Designing a nanobody against a YybH family protein from Rhodobacterales

D36 is the residue that gives this site its character: an acidic side chain in a loop, with S35 on one side and the strand residues G37 and S38 on the other. Around it lie F34 and F40, a helix carrying Y50, R52, N53 and S56, and a sheet that presents Y62, Y83 and W85. The target is a YybH family protein from Rhodobacterales, and the sequence used may be only one domain of it.

Target sequence: MSAANFIKDYEAALGTQDWNEVGPLIGEDARIVFSDGSLFEGKLAIQAAYERNFASIEGESYRMENIRWLAESSDTAAYMFDYYWAGYISGKDASGSGRGTAVLVRAKGKWVLIGEQLGPMNK

The binder is a nanobody, numbered sequentially along the chain shown rather than by an antibody scheme.

Starting nanobody sequence: QVQLQESGGGLVQPGGSLRLSCAASGLTLSYYAMGWFRQAPGKEREFVAMIGRSGGRTDYADSVKGRFTISRDNGKNTVYLQMDSLKPEDTAVYYCAASGGLGGFSGDENLFESWGQGTQVTVSS

Structure prediction before any mutation:
Amino acid sequence: MSAANFIKDYEAALGTQDWNEVGPLIGEDARIVFSDGSLFEGKLAIQAAYERNFASIEGESYRMENIRWLAESSDTAAYMFDYYWAGYISGKDASGSGRGTAVLVRAKGKWVLIGEQLGPMNK
Amino acid sequence: QVQLQESGGGLVQPGGSLRLSCAASGLTLSYYAMGWFRQAPGKEREFVAMIGRSGGRTDYADSVKGRFTISRDNGKNTVYLQMDSLKPEDTAVYYCAASGGLGGFSGDENLFESWGQGTQVTVSS
Repeated sequence: MSAANFIKDYEAALGTQDWNEVGPLIGEDARIVFSDGSLFEGKLAIQAAYERNFASIEGESYRMENIRWLAESSDTAAYMFDYYWAGYISGKDASGSGRGTAVLVRAKGKWVLIGEQLGPMNK
Repeated sequence: QVQLQESGGGLVQPGGSLRLSCAASGLTLSYYAMGWFRQAPGKEREFVAMIGRSGGRTDYADSVKGRFTISRDNGKNTVYLQMDSLKPEDTAVYYCAASGGLGGFSGDENLFESWGQGTQVTVSS
């Protein structure tokens, strides 16, 4: 599995809103900064954050666009991306977008996310 | 089962101060971005302030910057709005709101899934 294939798998997993699909793609010691500046360290904390997001947004569609590779080797990759989502929160249409940077490593033949920082997208 | 309860509203003279509190039950605030909105009679509800889950990121409406301060105490499961230098145009019902979504950090009220009942703030001489 290439780093580019990981991005497609991660996008698809997030679209399921199911941690059983997302969790295998997250490293045990991963760190994620969400667009509100909050930092979650370790897979258990990240799971709690994602599962709360899945409970808050009903029927979420999610896509990543404009992938920009910063580094790619046989066992390490880093990229920037734009993301867009839409869904329902408490029965009301909601949507948003942002920009992120992510870092992957390959361990035991598998690519996993070890770092991600999300932030706002300028108008 | 989720409830947000505002308190601390009241009548105050122009130039005075009030501190609003928002206590939560049925949710752990450390997993939510929190916001304050307000609605004056005959007007649309508008964004006032919001604070990220860890308290490190804040945002304010231009009309309150420098006068209002949002803060949170996750140990008490509570969010505060310190309102200083109050003006008659600050008269409104103030609402506390919670957002569990991780898709953005913005004052769009559609991102907030849980709302309090509101507390009245009246600034009048």

In the starting model, R53 and R57 of CDR2 lay against D36, and R53 formed a salt bridge with it. Y31 of CDR1 rested on F40, A48 and R52. In CDR3, the backbones of L102 and G103 hydrogen-bonded to the target, the first to N53 and the second to Y83 and W85, while L111 covered W85 and E113 hydrogen-bonded to S56. Structures and verdicts on binding alike were computed, and nothing here was measured. Each design below was compared with the current lead, which at the outset was the starting nanobody.

1. The F112→R variant was thought to leave the nanobody far less able to bind the target, and the starting design remained the current lead. F112 sits late in CDR3 and had no steady contact with the target. With arginine there, the model did not settle on a reliable placement of the binder. The contacts therefore do not explain the result, though exchanging a large apolar ring for a charged chain may have disturbed the loop itself.

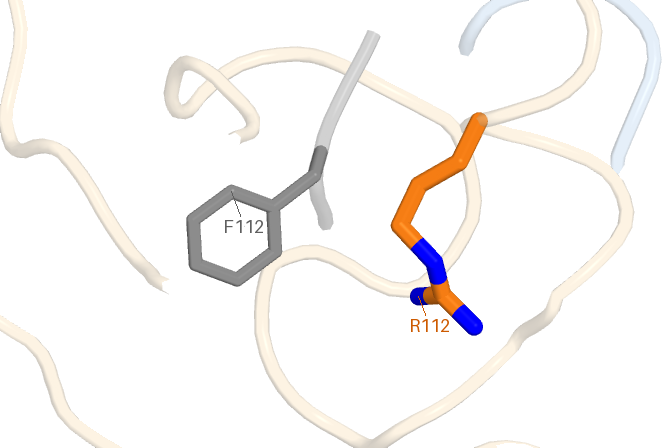
F112→R laid onto the earlier design's pose, with the old side chain in gray and the new one in orange; no residue of the target (blue) is close enough to be drawn. In every panel, a dashed line is a polar contact in that particular model; the text goes by what most predictions agree on, which may be fewer bonds.

2. The Y31→F variant was built from the current lead, still the starting design. Toward the target, it was predicted to be a much weaker binder, and it was not carried forward. Y31, in CDR1, had rested on F40, A48 and R52 of the target. Phenylalanine keeps the ring and loses only the hydroxyl, yet the variant gave no trustworthy pose. No hydrogen bond from that hydroxyl to the target had been seen, so the contacts leave the size of the fall unexplained.

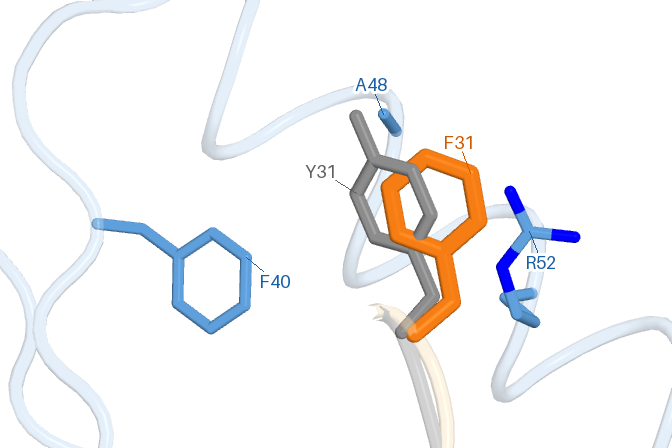
Y31→F laid onto the earlier design's pose, near F40, A48 and R52 of the target.

3. L102→R: binding was predicted to improve greatly over the current lead, and this design became the new lead. L102, in CDR3, had offered only a backbone hydrogen bond to N53. R102 kept that bond, added backbone hydrogen bonding with S35, lay across F34, Y50, N53, Y62 and L118, and formed a salt bridge with E116. The likely reason is that a long, positively charged side chain could both cover this largely aromatic surface and pair with the acid. R57 lost its contact with the target's P120, evidently at little cost.

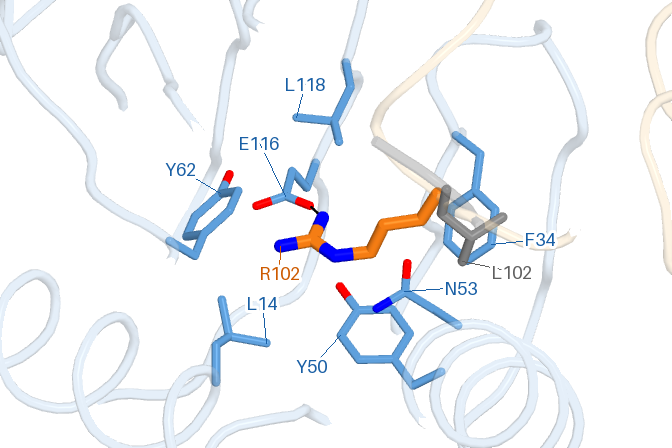
L102→R, with L14, F34, Y50, N53, Y62, E116 and L118 of the target.

4. When introduced together into this binder, R53→E, R57→H and R102→V were predicted to impair binding severely, so the lead with R102 stood. In that lead, R53 paired with D36, R57 hydrogen-bonded to the backbone of S35, and R102 held E116. The triple variant had no dependable pose to compare. Glutamate at 53 would set like charge against D36, which probably hurt, but the share owed to each swap cannot be separated.

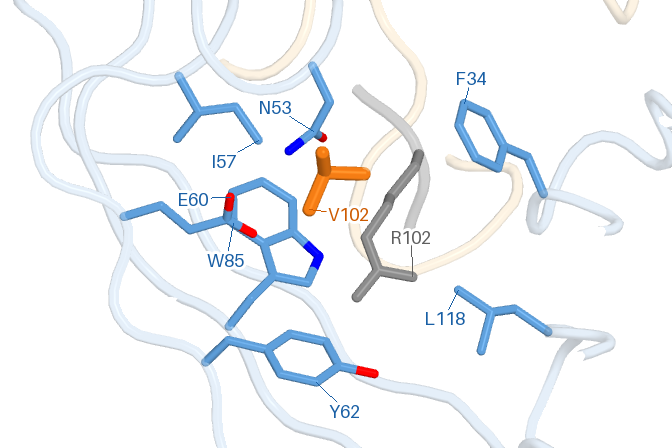
R102→V laid onto the earlier design's pose, with F34, N53, I57, E60, Y62, W85 and L118 of the target.

5. For this binder, the combination of Y31→R, Y32→N and G101→A was predicted to hinder binding strongly, and the lead did not change. In the lead, Y32 of CDR1 packed against R52 of the target and hydrogen-bonded to it, Y31 made slight contact with the same residue, and G101 of CDR3 brushed N53, S56 and I57. No credible pose emerged for the variant. Arginine at 31 would bring a second positive charge close to R52, a plausible source of repulsion, though the three swaps were never tested apart here.

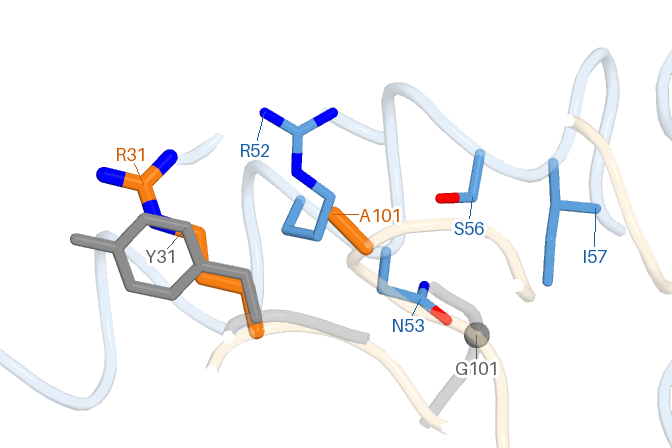
Y31→R and G101→A laid onto the earlier design's pose, with R52, N53, S56 and I57 of the target.

6. The G103→L variant was thought to leave the nanobody less able to bind the target, and it was set aside. G103, in CDR3, had met the target through a backbone hydrogen bond to Y83. L103 kept that bond and added apolar contact with E60, Y62, Y83 and W85. Its neighbour R102, however, lost its hydrogen bond to N53 and its packing on Y62, and R53 no longer packed on D36. The new side chain seems to have gained its own contacts by crowding better ones.

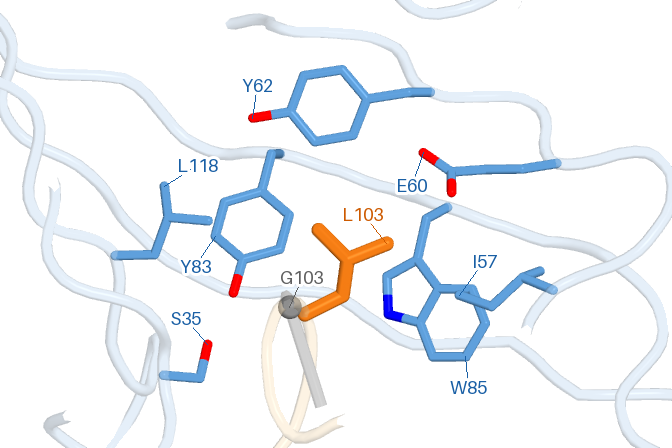
G103→L, with S35, I57, E60, Y62, Y83, W85 and L118 of the target.

7. The F112→W variant was built from the current lead, which still carried R102. Toward the target, it was predicted to be neither stronger nor weaker, and the lead was kept. Both F112 and W112 only grazed I89. Nearby, the backbone hydrogen bond to Y83 passed from G103 to G104, and F105 gained contact with S35. One large aromatic ring replaced another, which is probably why so little changed.

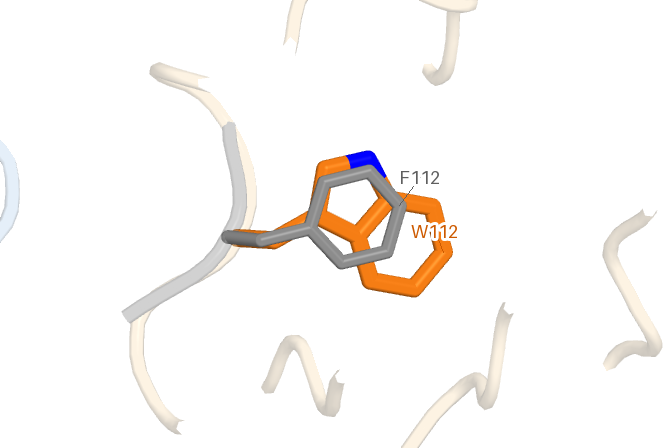
F112→W, where no target residue is close enough to be drawn.

8. Y31→D, R57→L and E113→I, made together: binding was predicted to deteriorate versus the current lead, and the design was dropped. D31 gained a salt bridge with the target's R52, and I113 gained contact with I89. Against this, L57 could no longer hydrogen-bond to the backbone of S35, I113 gave up the side-chain bond to S56, and Y32 lost its bond to R52. Losing several polar contacts probably outweighed the gains, but no single swap can be blamed.

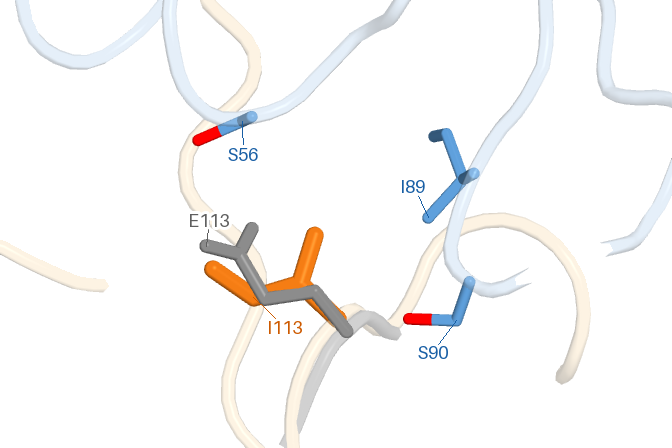
E113→I, with S56, I89 and S90 of the target.

9. When introduced together into this binder, G52→W, N110→S and L111→I were predicted to impair binding severely, and the lead was unchanged. In the lead, G52 of CDR2 lay close to D36, N110 of CDR3 packed on K92 and hydrogen-bonded to the backbone of D93, and L111 covered W85. The variant yielded no pose worth interpreting. Tryptophan at 52 is a very large addition beside D36 and may have clashed, but the other two swaps could equally have contributed.

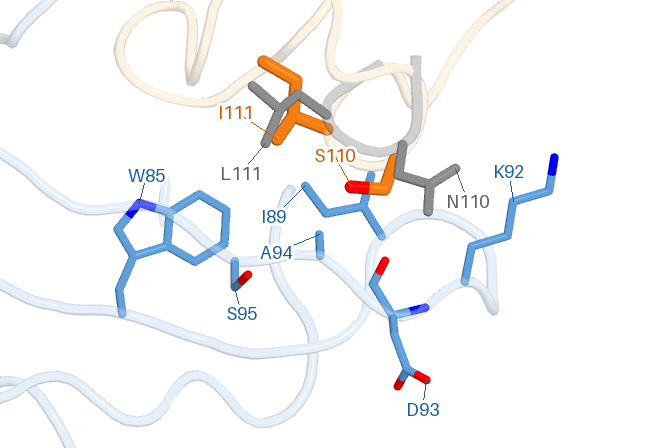
N110→S and L111→I laid onto the earlier design's pose, with W85, I89, K92, D93, A94 and S95 of the target.

10. For this binder, G104→Q was predicted to help binding, and the design with R102 and Q104 became the new lead. G104, in CDR3, had contributed a backbone hydrogen bond to S35. Q104 instead laid its side chain on W85, and E113 gained a salt bridge with R52, while N110 lost its bond to the backbone of D93. Glycine has no side chain to offer W85, so the added cover there is the likely source of the gain.

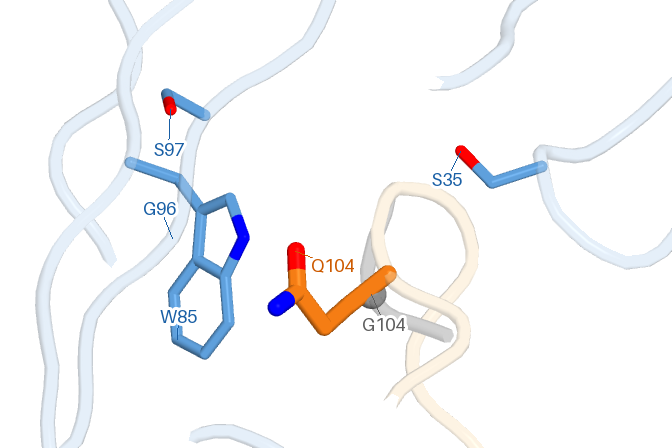
G104→Q, with S35, W85, G96 and S97 of the target.

11. The variant combining A33→T, S54→G and R102→L was thought to leave the nanobody far less able to bind the target, and it was not adopted. T33 of CDR1 gained a hydrogen bond to D36, while G54 of CDR2 nearly lost touch with S38. L102 still packed on F34, Y50 and N53, but the salt bridge with E116 was gone, along with the contacts to L14, Y62 and L118. An uncharged, shorter side chain could not replace those, which probably accounts for part of the fall; the other swaps may account for the rest.

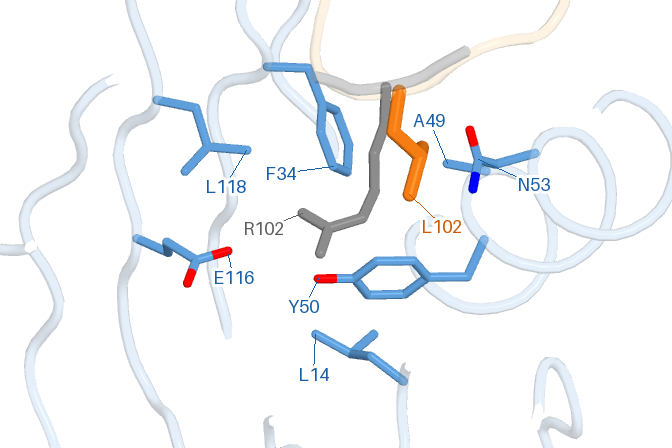
R102→L, with L14, F34, A49, Y50, N53, E116 and L118 of the target.

12. The variant with G103→F, E109→Y and F112→L was built from the current lead, which had R102 and Q104. Toward the target, it was predicted to be a much weaker binder, and the lead stayed in place. F103 spread over I57, E60, Y62, Y83, W85 and L118, but the backbone hydrogen bonds from position 103 to S35 and Y83 disappeared, as did the contact of Q104 with W85. Neither residue at 109 touched the target steadily, and position 112 changed little. The bulky ring may have cost more polar contact than it repaid, though the swaps were not separated.

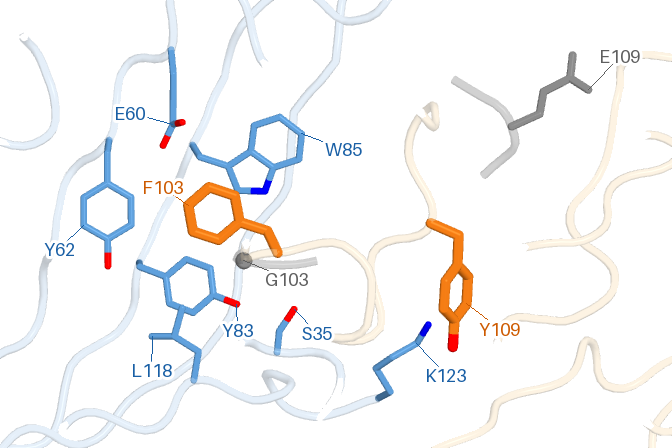
G103→F and E109→Y, with S35, E60, Y62, Y83, W85, L118 and K123 of the target.

13. G103→R: binding was predicted to deteriorate sharply versus the current lead, and the swap was not kept. G103 had supplied backbone hydrogen bonds to S35 and Y83. With arginine in its place, the model found no reliable pose, so there are no new contacts to weigh. R102 was still present next door, and two adjacent positive side chains may have repelled each other or competed for the same surface.

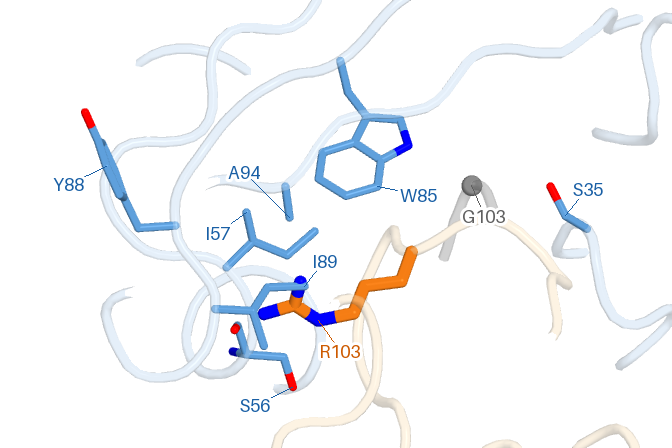
G103→R laid onto the earlier design's pose, with S35, S56, I57, W85, Y88, I89 and A94 of the target.

14. When introduced together into this binder, G101→V, R102→L and G103→R were predicted to improve binding to the target, and the triple variant became the new lead. V101 packed on I57 and W85. L102 gave up the salt bridge with E116 but kept F34, Y50 and N53. R103 took over L14, Y62 and L118, added Y83 and a hydrogen bond to Y50, and retained the backbone bonds to S35 and Y83. Arginine at 103 probably fitted because leucine at 102 had freed that surface, though V101 may have helped as well.

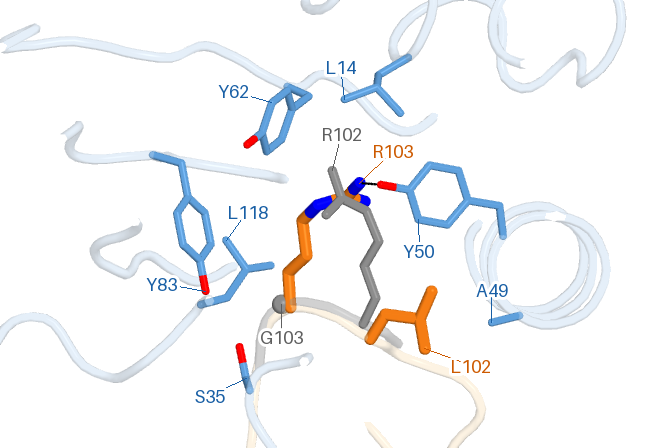
R102→L and G103→R, with L14, S35, A49, Y50, Y62, Y83 and L118 of the target.

15. For this binder, Y31→F, Y32→S and N110→I together were predicted to hinder binding strongly, and the lead was retained. Y31 had packed on F40, A48 and R52, Y32 had hydrogen-bonded to R52, and N110 had bonded to the backbone of D93. No convincing pose was found for the variant. Serine and isoleucine are poor substitutes for those two polar contacts, a probable but unisolated cause.

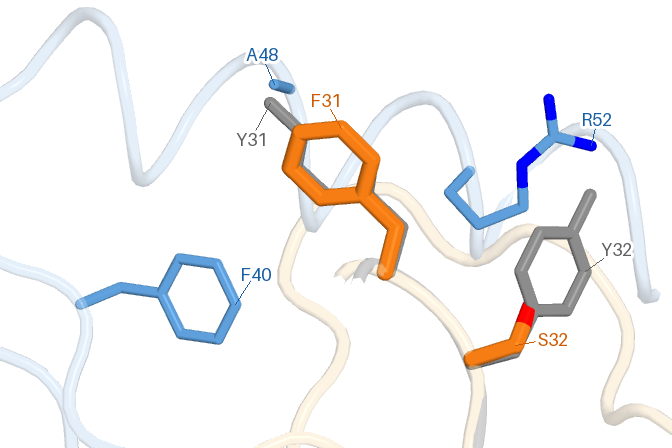
Y31→F and Y32→S laid onto the earlier design's pose, with F40, A48 and R52 of the target.

16. The R53→Y variant was thought to leave the nanobody less able to bind the target, and it was not carried forward. R53 had met D36 with a salt bridge and a backbone hydrogen bond, while packing on S38 and F40. Y53 kept the backbone bond and the contact with S38 only. Tyrosine has no positive charge to pair with D36, which is the likeliest reason for the loss.

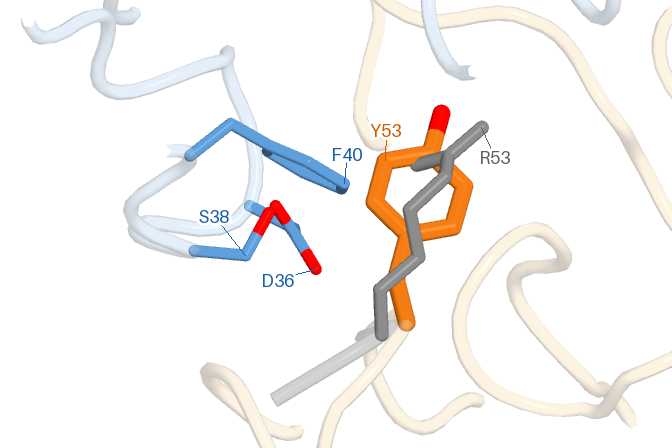
R53→Y, with D36, S38 and F40 of the target.

17. The R103→Y variant was built from the current lead, the design with V101, L102, R103 and Q104. Toward the target, it was predicted to be neither stronger nor weaker, so R103 was kept. Y103 retained the backbone bonds to S35 and Y83. It gave up L14, L118 and the bond to Y50, but gained hydrogen bonds to N53 and E60 and contact with I57 and W85. The two sets of contacts appear to be worth about the same.

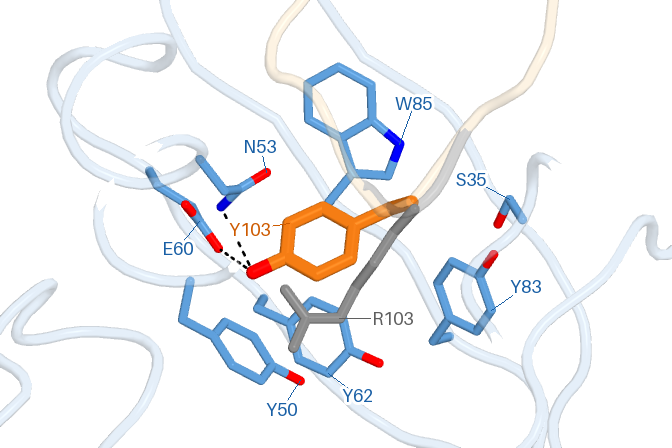
R103→Y, with S35, Y50, N53, E60, Y62, Y83 and W85 of the target.

The best design overall was therefore the one from paragraph 14, predicted to bind far better than the starting nanobody. It differs from the start by G101→V, G103→R and G104→Q; position 102 passed through arginine and returned to leucine.

Final nanobody sequence: QVQLQESGGGLVQPGGSLRLSCAASGLTLSYYAMGWFRQAPGKEREFVAMIGRSGGRTDYADSVKGRFTISRDNGKNTVYLQMDSLKPEDTAVYYCAASGVLRQFSGDENLFESWGQGTQVTVSS

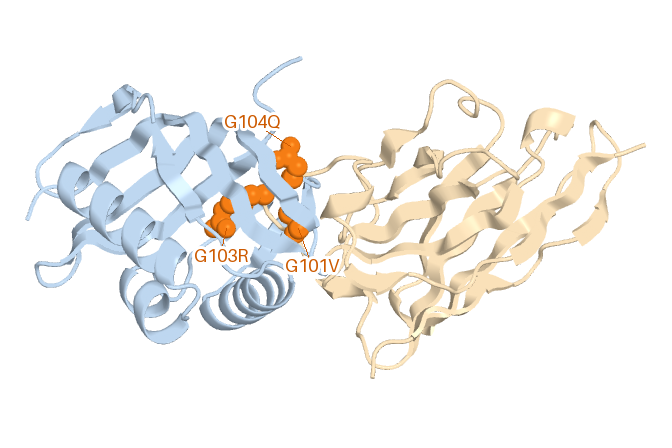
The whole final complex, with the target in pale blue, the nanobody in pale orange and the side chains that differ from the start as orange spheres.

What this target wants from a binder, as far as the predictions go, is first a positive charge for D36. Arginine at 53 meets that need; tyrosine there was predicted to be weaker, and glutamate appeared only in a failed combination. Arginine at 57 serves S35 nearby, though it was changed only alongside other residues. In CDR1, the predictions favor tyrosine at 31, where even phenylalanine fared far worse, for reasons the contacts do not show. Tyrosine at 32 looks useful for its bond to R52, but was never tested alone.

The tip of CDR3 carries the rest. Positions 102 and 103 should be chosen as a pair. Arginine suited 102 beside glycine, and leucine suited 102 once arginine or tyrosine stood at 103 with valine at 101. Adjacent arginines at 102 and 103 are best avoided, as is a purely apolar side chain at 103: leucine was predicted to be weaker there, and phenylalanine failed in company. Position 104 favors glutamine, a polar chain able to cover W85. Position 112 accepts a large aromatic residue but not arginine, even though it scarcely meets the target. N110 and E113 make polar contacts that seem worth keeping, with the reservation that their replacements were always tried in groups.